# Side-chain swaps in a nanobody against a putative quinol monooxygenase

The starting design was a nanobody (VHH) modelled against a helix, a loop and a strand of its target, a putative quinol monooxygenase from Microbacteriaceae. None of these binders was made or assayed; all structures and outcomes were computed.

Target sequence: MTYLLINKLTTQPGKRDEVTQILLTSGAAFDDQEACLMSLVSHDTNEDDVVWVQDVWTDRAAHERAMADPRMQEYVRAAIPLLAGMPEQHEIVVAGGKIPFDLG

Starting nanobody: EVQLVESGGGLVQTGGSLRLSCTASGSITNFYARGWYRQVPGTQYELVAGIYFGYIDFYEDSVKGRFTISRDNAKNTLYLQMNSLKPEDTGMYYCAGRERGESDESWGQGTQVTVSS

Computed backbone of the complex, before any changes:
């Protein structure tokens, strides 16, 4: 039921911070907080042009509705030319775990 | 591994049109991103147009208004309609896609597009 999406984004050289800012701005602007249970934007410790995005949604349909929002589409279009290829994506069903942590 | 095969390239005069096709050897329902890249040999690949998450069309600025990406999922085929072609559109055009859970992109072998003055 609970849907985890893991994305690995490889950016053009020198573009990681710009892509990170787009991702953080789109997350803050997104109004469907009840359906998005967690969203993390992380930098890879070994590769300077890699960003990881981990999202937890109540279900796949909630994620699909979010991606259909014109504001989200505009952020995605802004990020695409900054990437060095298509993101690697993994779709996982959450089997359980600890309560999401507070980013403080 | 799904295999991608391009067709529809050729020689055309400036202002002409071509339609590229990319047929997949199997179901494309697991692809979350598909698109067209082009390259002049010895240069970097350039993303021309893509469909992301099934919802988002992207076009590189130089082709906006001239090129249209589309798909026929029942035929496992991705299309690129190229109108008002210019000599700078000359290159090898590759169909590419990313399947969920795969660490590598799937790429076709390419189809040559040559636009003469």
């Amino acid at each position: 039921m609970t849907y985890l999406l893991i994305n690995k984004l490889t950016t053009q050289p020198g573009k990681r911070d710009e892509v990170t800012q787009i991702l953080l701005t789109s997350g803050a602007a997104f109004d469907d907080q009840e359906a998005c249970l967690m969203s993390l934007v992380s930098h890879d410790t070994n590769e300077d042009d890699v960003v990881w995005v981990q999202d937890v949604w109540t279900d796949r349909a909630a994620h699909e509705r979010a991606m259909a929002d014109p504001r989200m589409q505009e952020y995605v279009r802004a990020a695409i030319p900054l990437l060095a290829g298509m993101p690697e994506q993994h779709e996982i069903v959450v089997a359980g775990g600890k309560i999401p942590f507070d980013l403080g | 591994e799904v295999q991608l095969v391009e067709s529809g390239g050729g020689l055309v005069q400036t202002g002409g049109s071509l339609r590229l096709s990319c047929t997949a050897s199997g179901s494309i329902t697991n692809f979350y991103a598909r698109g067209w890249y082009r390259q002049v040999p010895g240069t970097q690949y350039e993303l021309v147009a893509g469909i992301y998450f099934g919802y988002i069309d992207f076009y590189e600025d130089s082709v906006k208004g001239r090129f249209t990406i589309s798909r026929d999922n029942a035929k496992n085929t991705l299309y690129l309609q190229m109108n008002s072609l210019k000599p700078e559109d000359t290159g090898m055009y590759y169909c590419a896609g990313r399947e969920r859970g795969e660490s590598d992109e799937s790429w076709g072998q390419g189809t040559q597009v040559t636009v003469s003055s």

Numbering is sequential along each chain, not by an antibody scheme. Of the nanobody's binding loops, CDR2 covered the helical region. Its Phe53 and Tyr55 lay against target Met67, Ile56 and Asp57 met target Arg77, and Tyr52 and Phe58 rested on target Ile80. CDR1 and CDR3 followed the target from Met86 to Glu91, where binder Tyr32, Arg98, Gly101 and Glu105 hydrogen-bonded to the backbone.

A script chose the swaps. Each variant was compared with its parent, the best design up to that point.

## Tyr32Asn + Gly35Ile + Glu102Pro

Tyr32Asn + Gly35Ile + Glu102Pro ranked far lower than the starting design and was dropped. Binder Tyr32 had hydrogen-bonded to the backbone of target Pro87 and Glu88, while the other positions only grazed the target. The variant could not be placed reliably. Replacing a glycine with a branched residue or adding a proline may have distorted the loops.

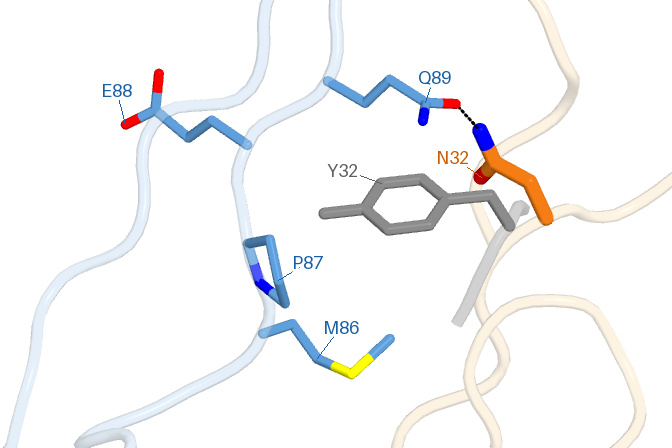
Tyr32Asn beside target Met86, Pro87, Glu88 and Gln89, with the old side chain gray, the new one orange and target residues blue. Only one of the repeated predictions is pictured each time, with dashes for its possible hydrogen bonds; the description keeps to bonds found in a majority of the models.

## Ala33Met + Tyr52Ala + Phe58Glu

The predicted effect of Ala33Met + Tyr52Ala + Phe58Glu was strongly negative, and the parent stayed. The swaps removed the CDR2 rings covering target Ile80, put a charge by that nonpolar patch, and enlarged a residue already against target Met86. Any of these could have hurt, and no trustworthy pose emerged to distinguish them.

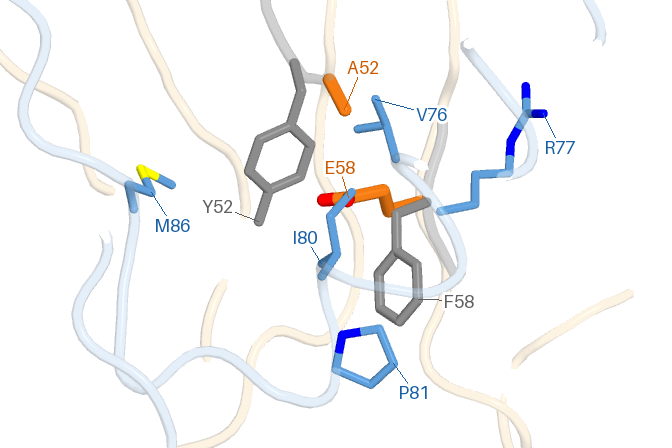
Phe58Glu and Tyr52Ala, laid onto the parent's pose, near target Ile80, Pro81 and Met86.

## Tyr32Ala + Ile56Val + Glu102Leu

With Tyr32Ala + Ile56Val + Glu102Leu, the nanobody was more likely to bind, by the model, and became the parent. Binder Ala32 gave up the tyrosine's hydrogen bonds but still met target Gln89. Binder Val56 stayed against target Gln73, Val76 and Arg77, and binder Leu102 remained peripheral. Binder Ala33 and Phe53 gained contact with target Pro87, so smaller side chains may have let the loops settle closer, though no swap was isolated.

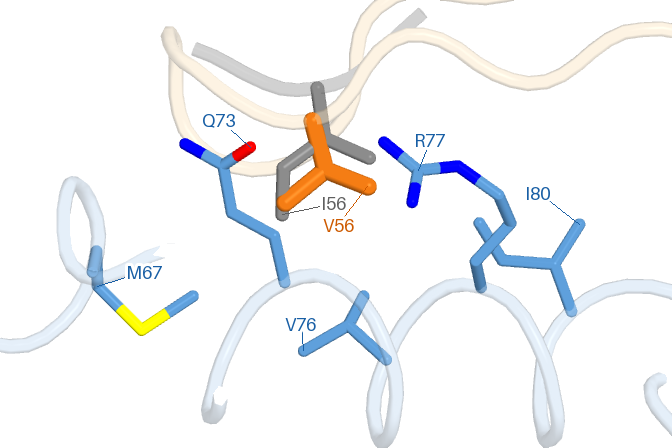
Ile56Val near target Gln73, Val76 and Arg77.

## Val56Ala + Ala96Ile

Val56Ala + Ala96Ile had a large negative predicted effect and was discarded. The model found no dependable complex. Alanine may have been too short to fill valine's place on the target helix, or isoleucine too bulky for the base of CDR3, near target Met86.

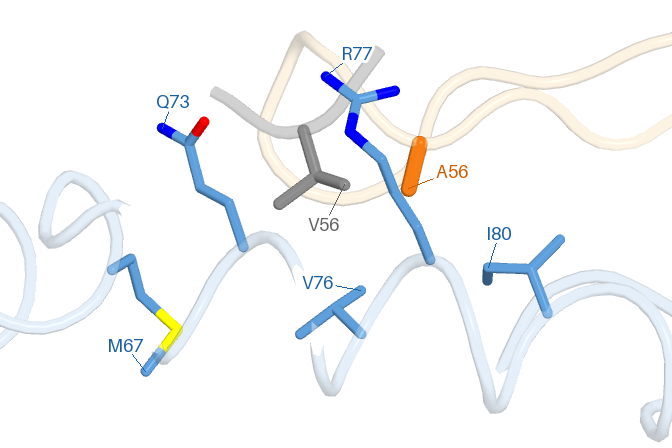
Val56Ala with target Gln73, Val76 and Arg77.

## Arg98Glu + Leu102Val

Arg98Glu + Leu102Val made binding much less likely, by the model, so the parent was retained. In CDR3, Arg98 had hydrogen-bonded to the backbone of target Met86 and Pro87 and lain against target Glu88. Glutamate cannot donate such bonds and might repel that acidic neighbor. This remained an inference, since the pose was uncertain and the peripheral binder Leu102 changed too.

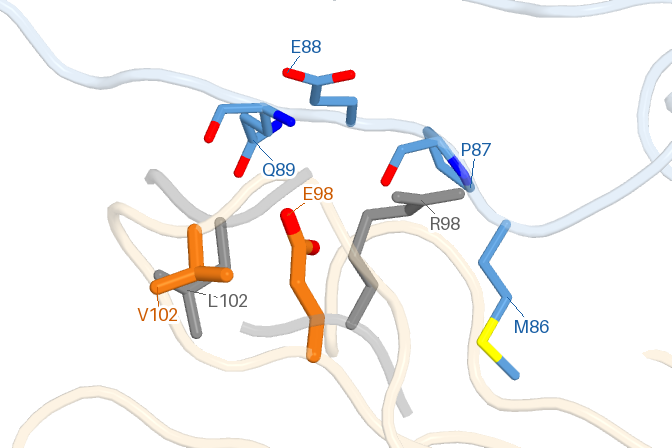
Arg98Glu and Leu102Val, overlaid on the parent's pose, by target Met86 through Gln89.

## Ala33Leu + Gly97Val

The Ala33Leu + Gly97Val variant ranked far lower and was set aside. Binder Ala33 had fitted against target Met86 and Pro87, with binder Gly97 just reaching the methionine. Larger side chains may have overfilled this space, although there was no reliable structure to confirm it.

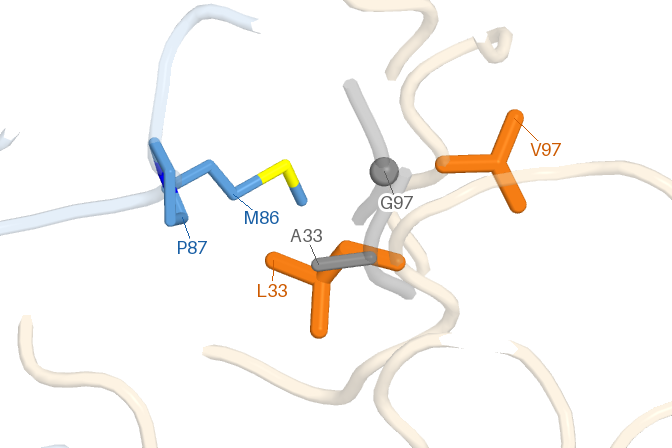
Ala33Leu and Gly97Val next to target Met86 and Pro87.

## Phe58Met + Arg98Phe

For Phe58Met + Arg98Phe, the predicted effect was sharply negative, leaving the parent in place. No convincing binding arrangement appeared. A phenylalanine side chain could not reproduce arginine's hydrogen bonds to the target backbone, and methionine removed the ring over target Ile80 and Pro81. Either loss could have been responsible.

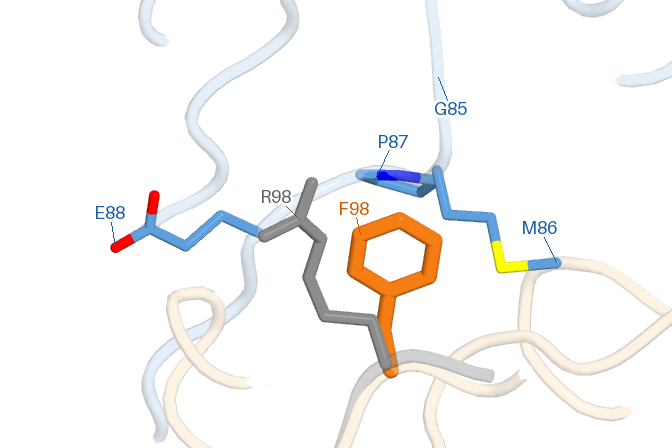
Arg98Phe, placed on the parent's pose, near target Gly85 through Glu88.

## Tyr55Gly + Gly101Asn

Tyr55Gly + Gly101Asn ranked about level with the parent and was not adopted. Binder position 55 lost its packing against target Glu64 and Met67, while binder Asn101 added a hydrogen bond to the backbone of target Glu91. Elsewhere, the backbone of binder Gly54 bonded to target Gln73, and CDR1 lost some packing. Gains and losses may have cancelled.

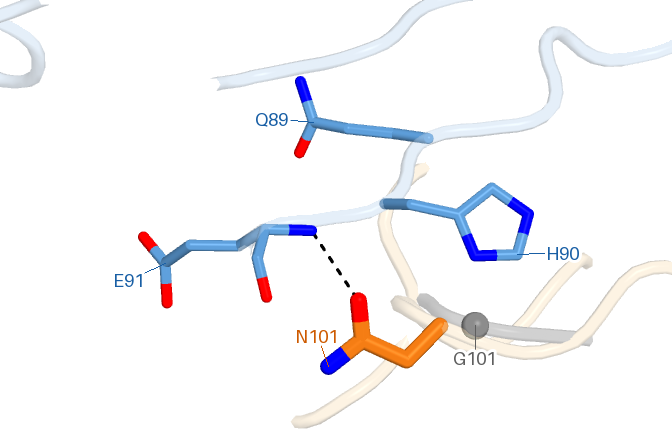
Gly101Asn alongside target Gln89, His90 and Glu91.

## Arg34Met + Phe58Tyr

The predicted effect of Arg34Met + Phe58Tyr was positive, and both swaps were carried forward. Binder Tyr58 covered target Ile80 and Pro81 as phenylalanine had, and Met34 in CDR1, like the arginine, only brushed target Met86. Binder Tyr55 lost contact with target Glu64. These contacts did not explain the gain.

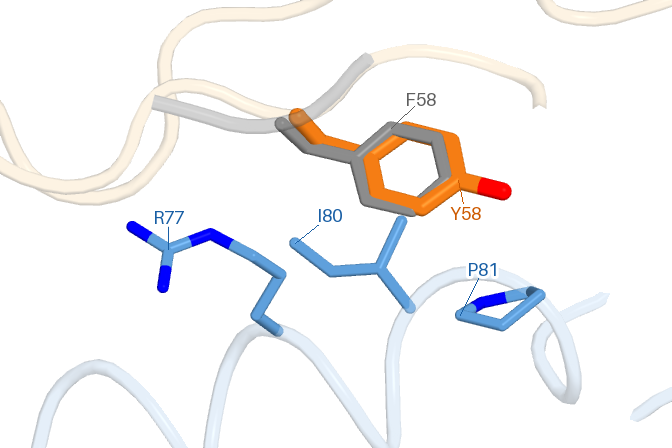
Phe58Tyr near target Arg77, Ile80 and Pro81.

## Ala32Ser + Tyr58Met

Ala32Ser + Tyr58Met ranked lower and was not kept. Binder Ser32 added a hydrogen bond to the backbone of target Pro87, and binder Met58 reached target Arg77 as well as Ile80 and Pro81. However, binder Asp57 lost its bond to that arginine, and binder Ala33 left target Pro87. The new contacts apparently did not repay these losses or the missing ring.

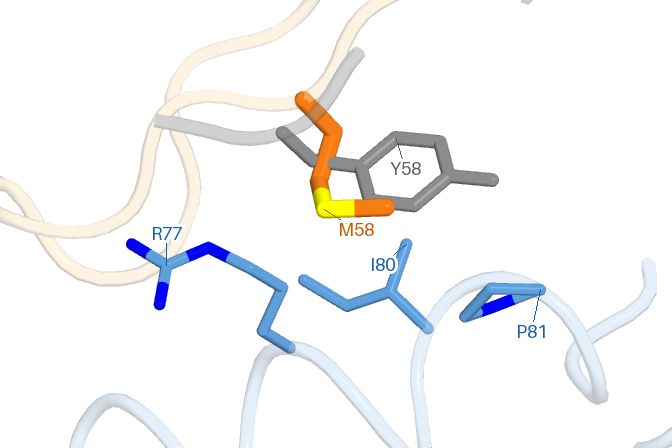
Tyr58Met with target Arg77, Ile80 and Pro81.

## Tyr55Asn + Tyr58Ile + Arg98His

The variant carrying Tyr55Asn + Tyr58Ile + Arg98His was less likely to bind, by the model, and was dropped. Binder Asn55 lost hold of target Met67 and Ala68, and binder Ile58 kept target Ile80 but not Pro81. Binder His98 lay against target Met86 through Glu88 without arginine's hydrogen bonds. Each shorter side chain gave something up, so the cost may have been shared.

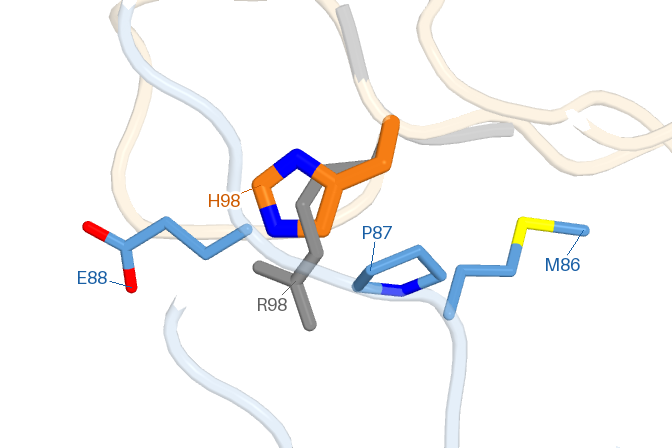
Arg98His beside target Met86, Pro87 and Glu88.

## Tyr58Leu + Arg100Asn

Tyr58Leu + Arg100Asn had a negative predicted effect, and the parent stood. Binder Leu58 still touched target Ile80 and Pro81, though perhaps less snugly than a flat ring. In CDR3, Asn100 traded arginine's hydrogen bond and packing with target Gln89 for a bond to target Glu91. Binder Ala33 again lost target Pro87.

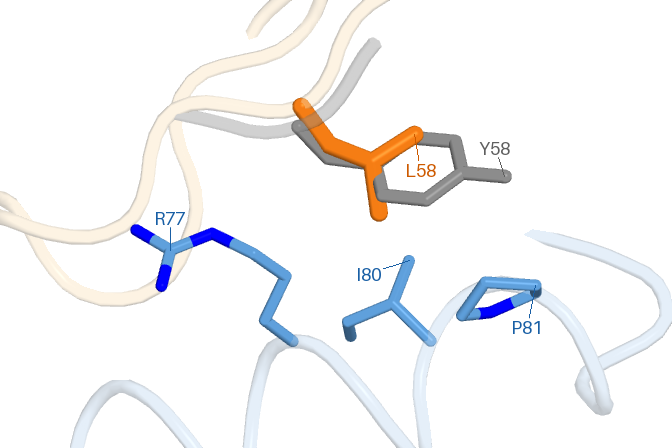
Tyr58Leu by target Arg77, Ile80 and Pro81.

## Ser103Pro

Ser103Pro left the ranking essentially unchanged and was not taken up. Serine and proline alike only skimmed target Glu88, suggesting that this edge of CDR3 tolerated a stiffer backbone.

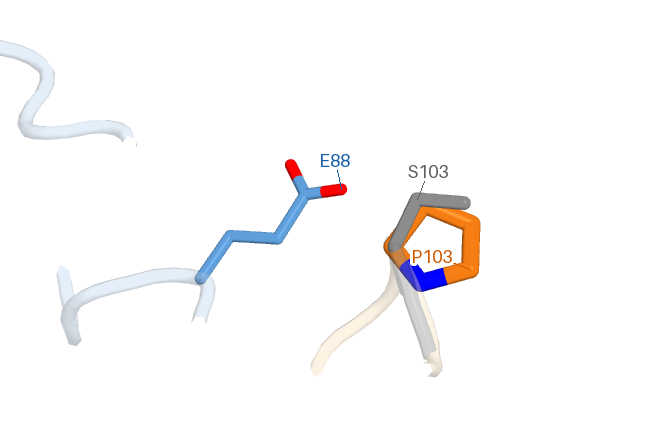
Ser103Pro near target Glu88.

## Asp57Pro + Tyr58Trp

For Asp57Pro + Tyr58Trp, the predicted effect was neutral, so the parent remained. Binder position 57 bonded to target Arg77 through its backbone, and proline preserved that bond. Binder Trp58 covered target Ile80 and Pro81 and extended to the arginine, consistent with this patch accepting different aromatic rings.

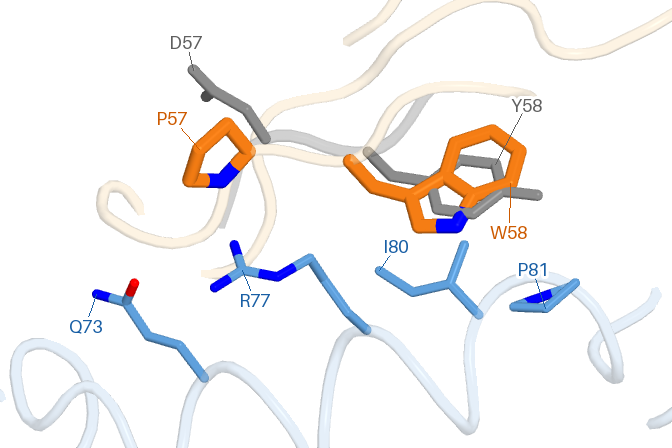
Tyr58Trp and Asp57Pro with target Gln73, Arg77, Ile80 and Pro81.

## Gly101Asn

Gly101Asn on its own ranked higher and gave the new parent. Binder Asn101 kept the backbone-to-backbone hydrogen bond with target Gln89, while its side chain bonded to the backbone of target Glu91. That extra hold on the strand plausibly explained the gain, even though binder Arg98 lost packing on target Met86. Tyr55Gly may have masked the benefit earlier, although the parents differed.

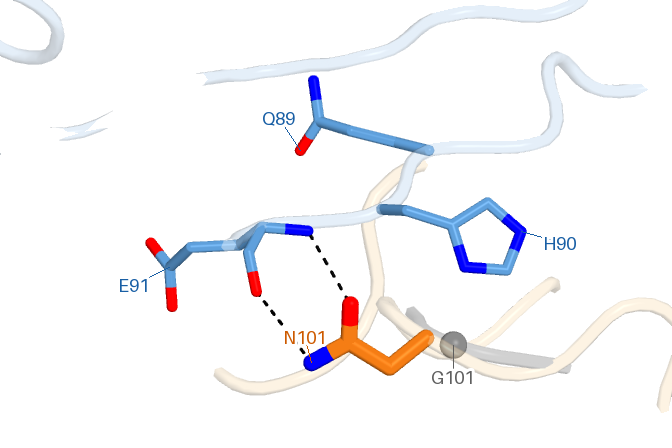
Gly101Asn beside target Gln89, His90 and Glu91.

## Tyr52Leu + Ala96Tyr

With Tyr52Leu + Ala96Tyr, binding was far less likely, by the model, and the variant was discarded. Binder Leu52 kept target Ile80 but exchanged target Pro87 for Met86, which binder Tyr96 and Leu47 also contacted. Binder Val56 lost target Arg77. Crowding around the methionine, or loss of the ring at binder position 52, may have shifted CDR2.

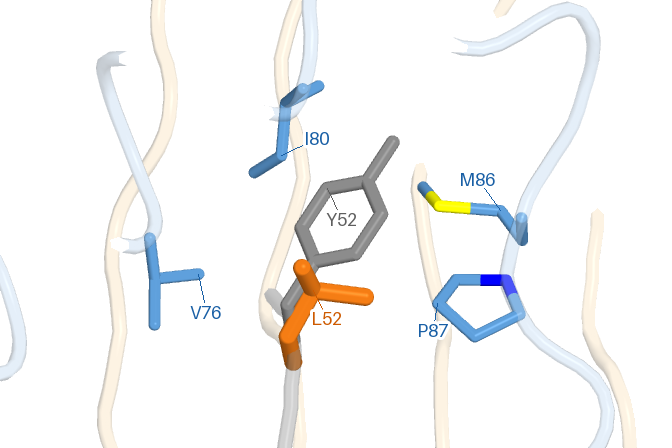
Tyr52Leu among target Val76, Ile80, Met86 and Pro87.

## Asp57Tyr + Ser103Glu + Glu105Thr

Asp57Tyr + Ser103Glu + Glu105Thr ranked far lower than the parent, which was kept. Binder Ser103 had by now formed a hydrogen bond with target Glu88, so glutamate there may have brought like charges together. Binder Asp57 had sat by target Arg77, and binder Glu105 had only light contact. Without a credible pose, the cause stayed unresolved.

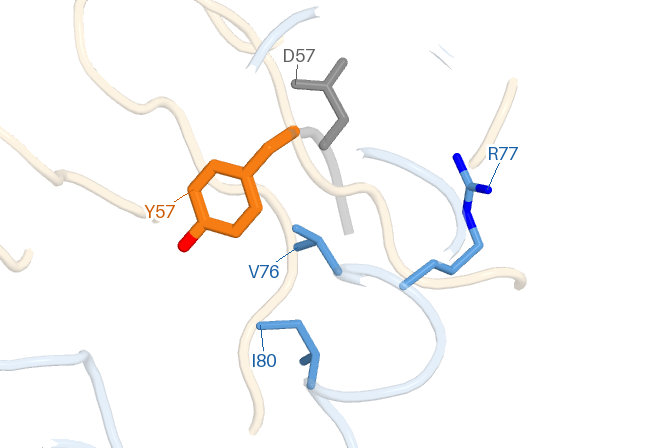
Asp57Tyr near target Val76, Arg77 and Ile80.

## Tyr52Met + Asp57Gly

The predicted effect of Tyr52Met + Asp57Gly was strongly negative, and neither swap was retained. Like leucine before it, binder Met52 contacted target Met86 instead of Pro87. Binder Gly57 lost the bond to target Arg77, perhaps because glycine loosened a backbone that aspartate and proline had held in position.

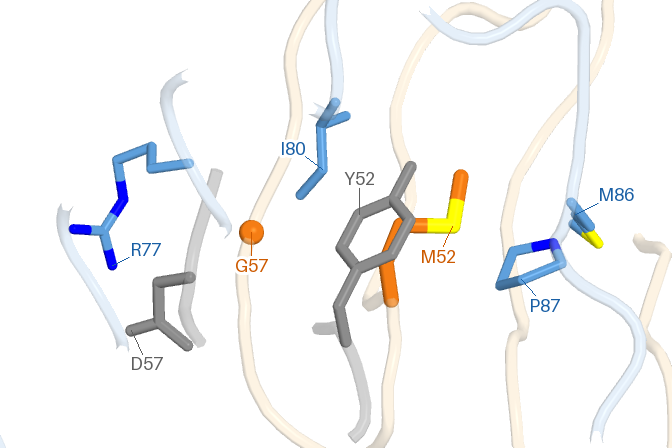
Tyr52Met and Asp57Gly with target Arg77, Ile80, Met86 and Pro87.

## Tyr55Ser + Ser103Pro

Tyr55Ser + Ser103Pro was more likely to bind, by the model, and replaced the parent. Binder Ser55 exchanged tyrosine's packing on target Glu64, Met67 and Ala68 for a hydrogen bond to the methionine's backbone, while its own backbone bonded to target Gln73. Binder Pro103 gave up the bond to target Glu88. Serine's short hydroxyl side chain seemed the likelier contributor, since Ser103Pro alone had been neutral, albeit in an earlier parent.

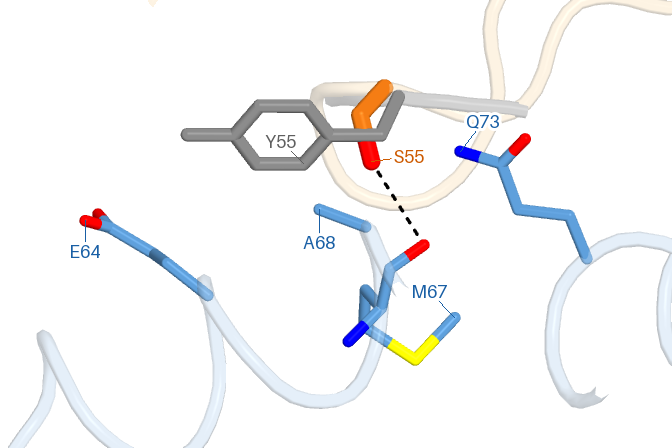
Tyr55Ser beside target Glu64, Met67, Ala68 and Gln73.

## The final design

That last variant was the best overall, ranking far higher than the start with a confidently predicted interface. It carried Tyr32Ala + Arg34Met + Tyr55Ser + Ile56Val + Phe58Tyr + Gly101Asn + Glu102Leu + Ser103Pro.

Final nanobody: EVQLVESGGGLVQTGGSLRLSCTASGSITNFAAMGWYRQVPGTQYELVAGIYFGSVDYYEDSVKGRFTISRDNAKNTLYLQMNSLKPEDTGMYYCAGRERNLPDESWGQGTQVTVSS

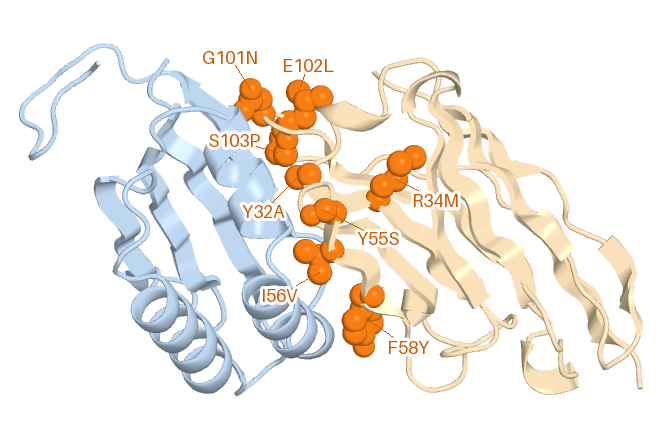
The whole final complex, with the target pale blue, the binder pale orange and side chains that differ from the start as orange spheres.

## What this target wants from a binder

Over target Ile80 and Pro81, the predictions favored aromatic rings: tyrosine at binder position 52, and tyrosine or another aromatic at 58. Every variant with a non-aromatic residue at either position ranked lower, though each carried other swaps. Nearby, they favored a branched nonpolar residue at binder 56, a backbone at binder 57 positioned to bond with target Arg77, and probably serine at binder 55. Binder Phe53, never varied, bridged target Met67, Val76 and Pro87.

From target Met86 to Glu91, the predictions favored hydrogen bonds to the backbone, supplied by binder Arg98 and Asn101. The asparagine was the only gain traced to a single swap. Binder Arg100 and Ala32 rested on target Gln89, and the original tyrosine at binder 32 was dispensable.

The predictions argued against replacing binder Arg98, or enlarging the small binder residues at 33, 35, 96 and 97 around target Met86, although these warnings also came from combined swaps.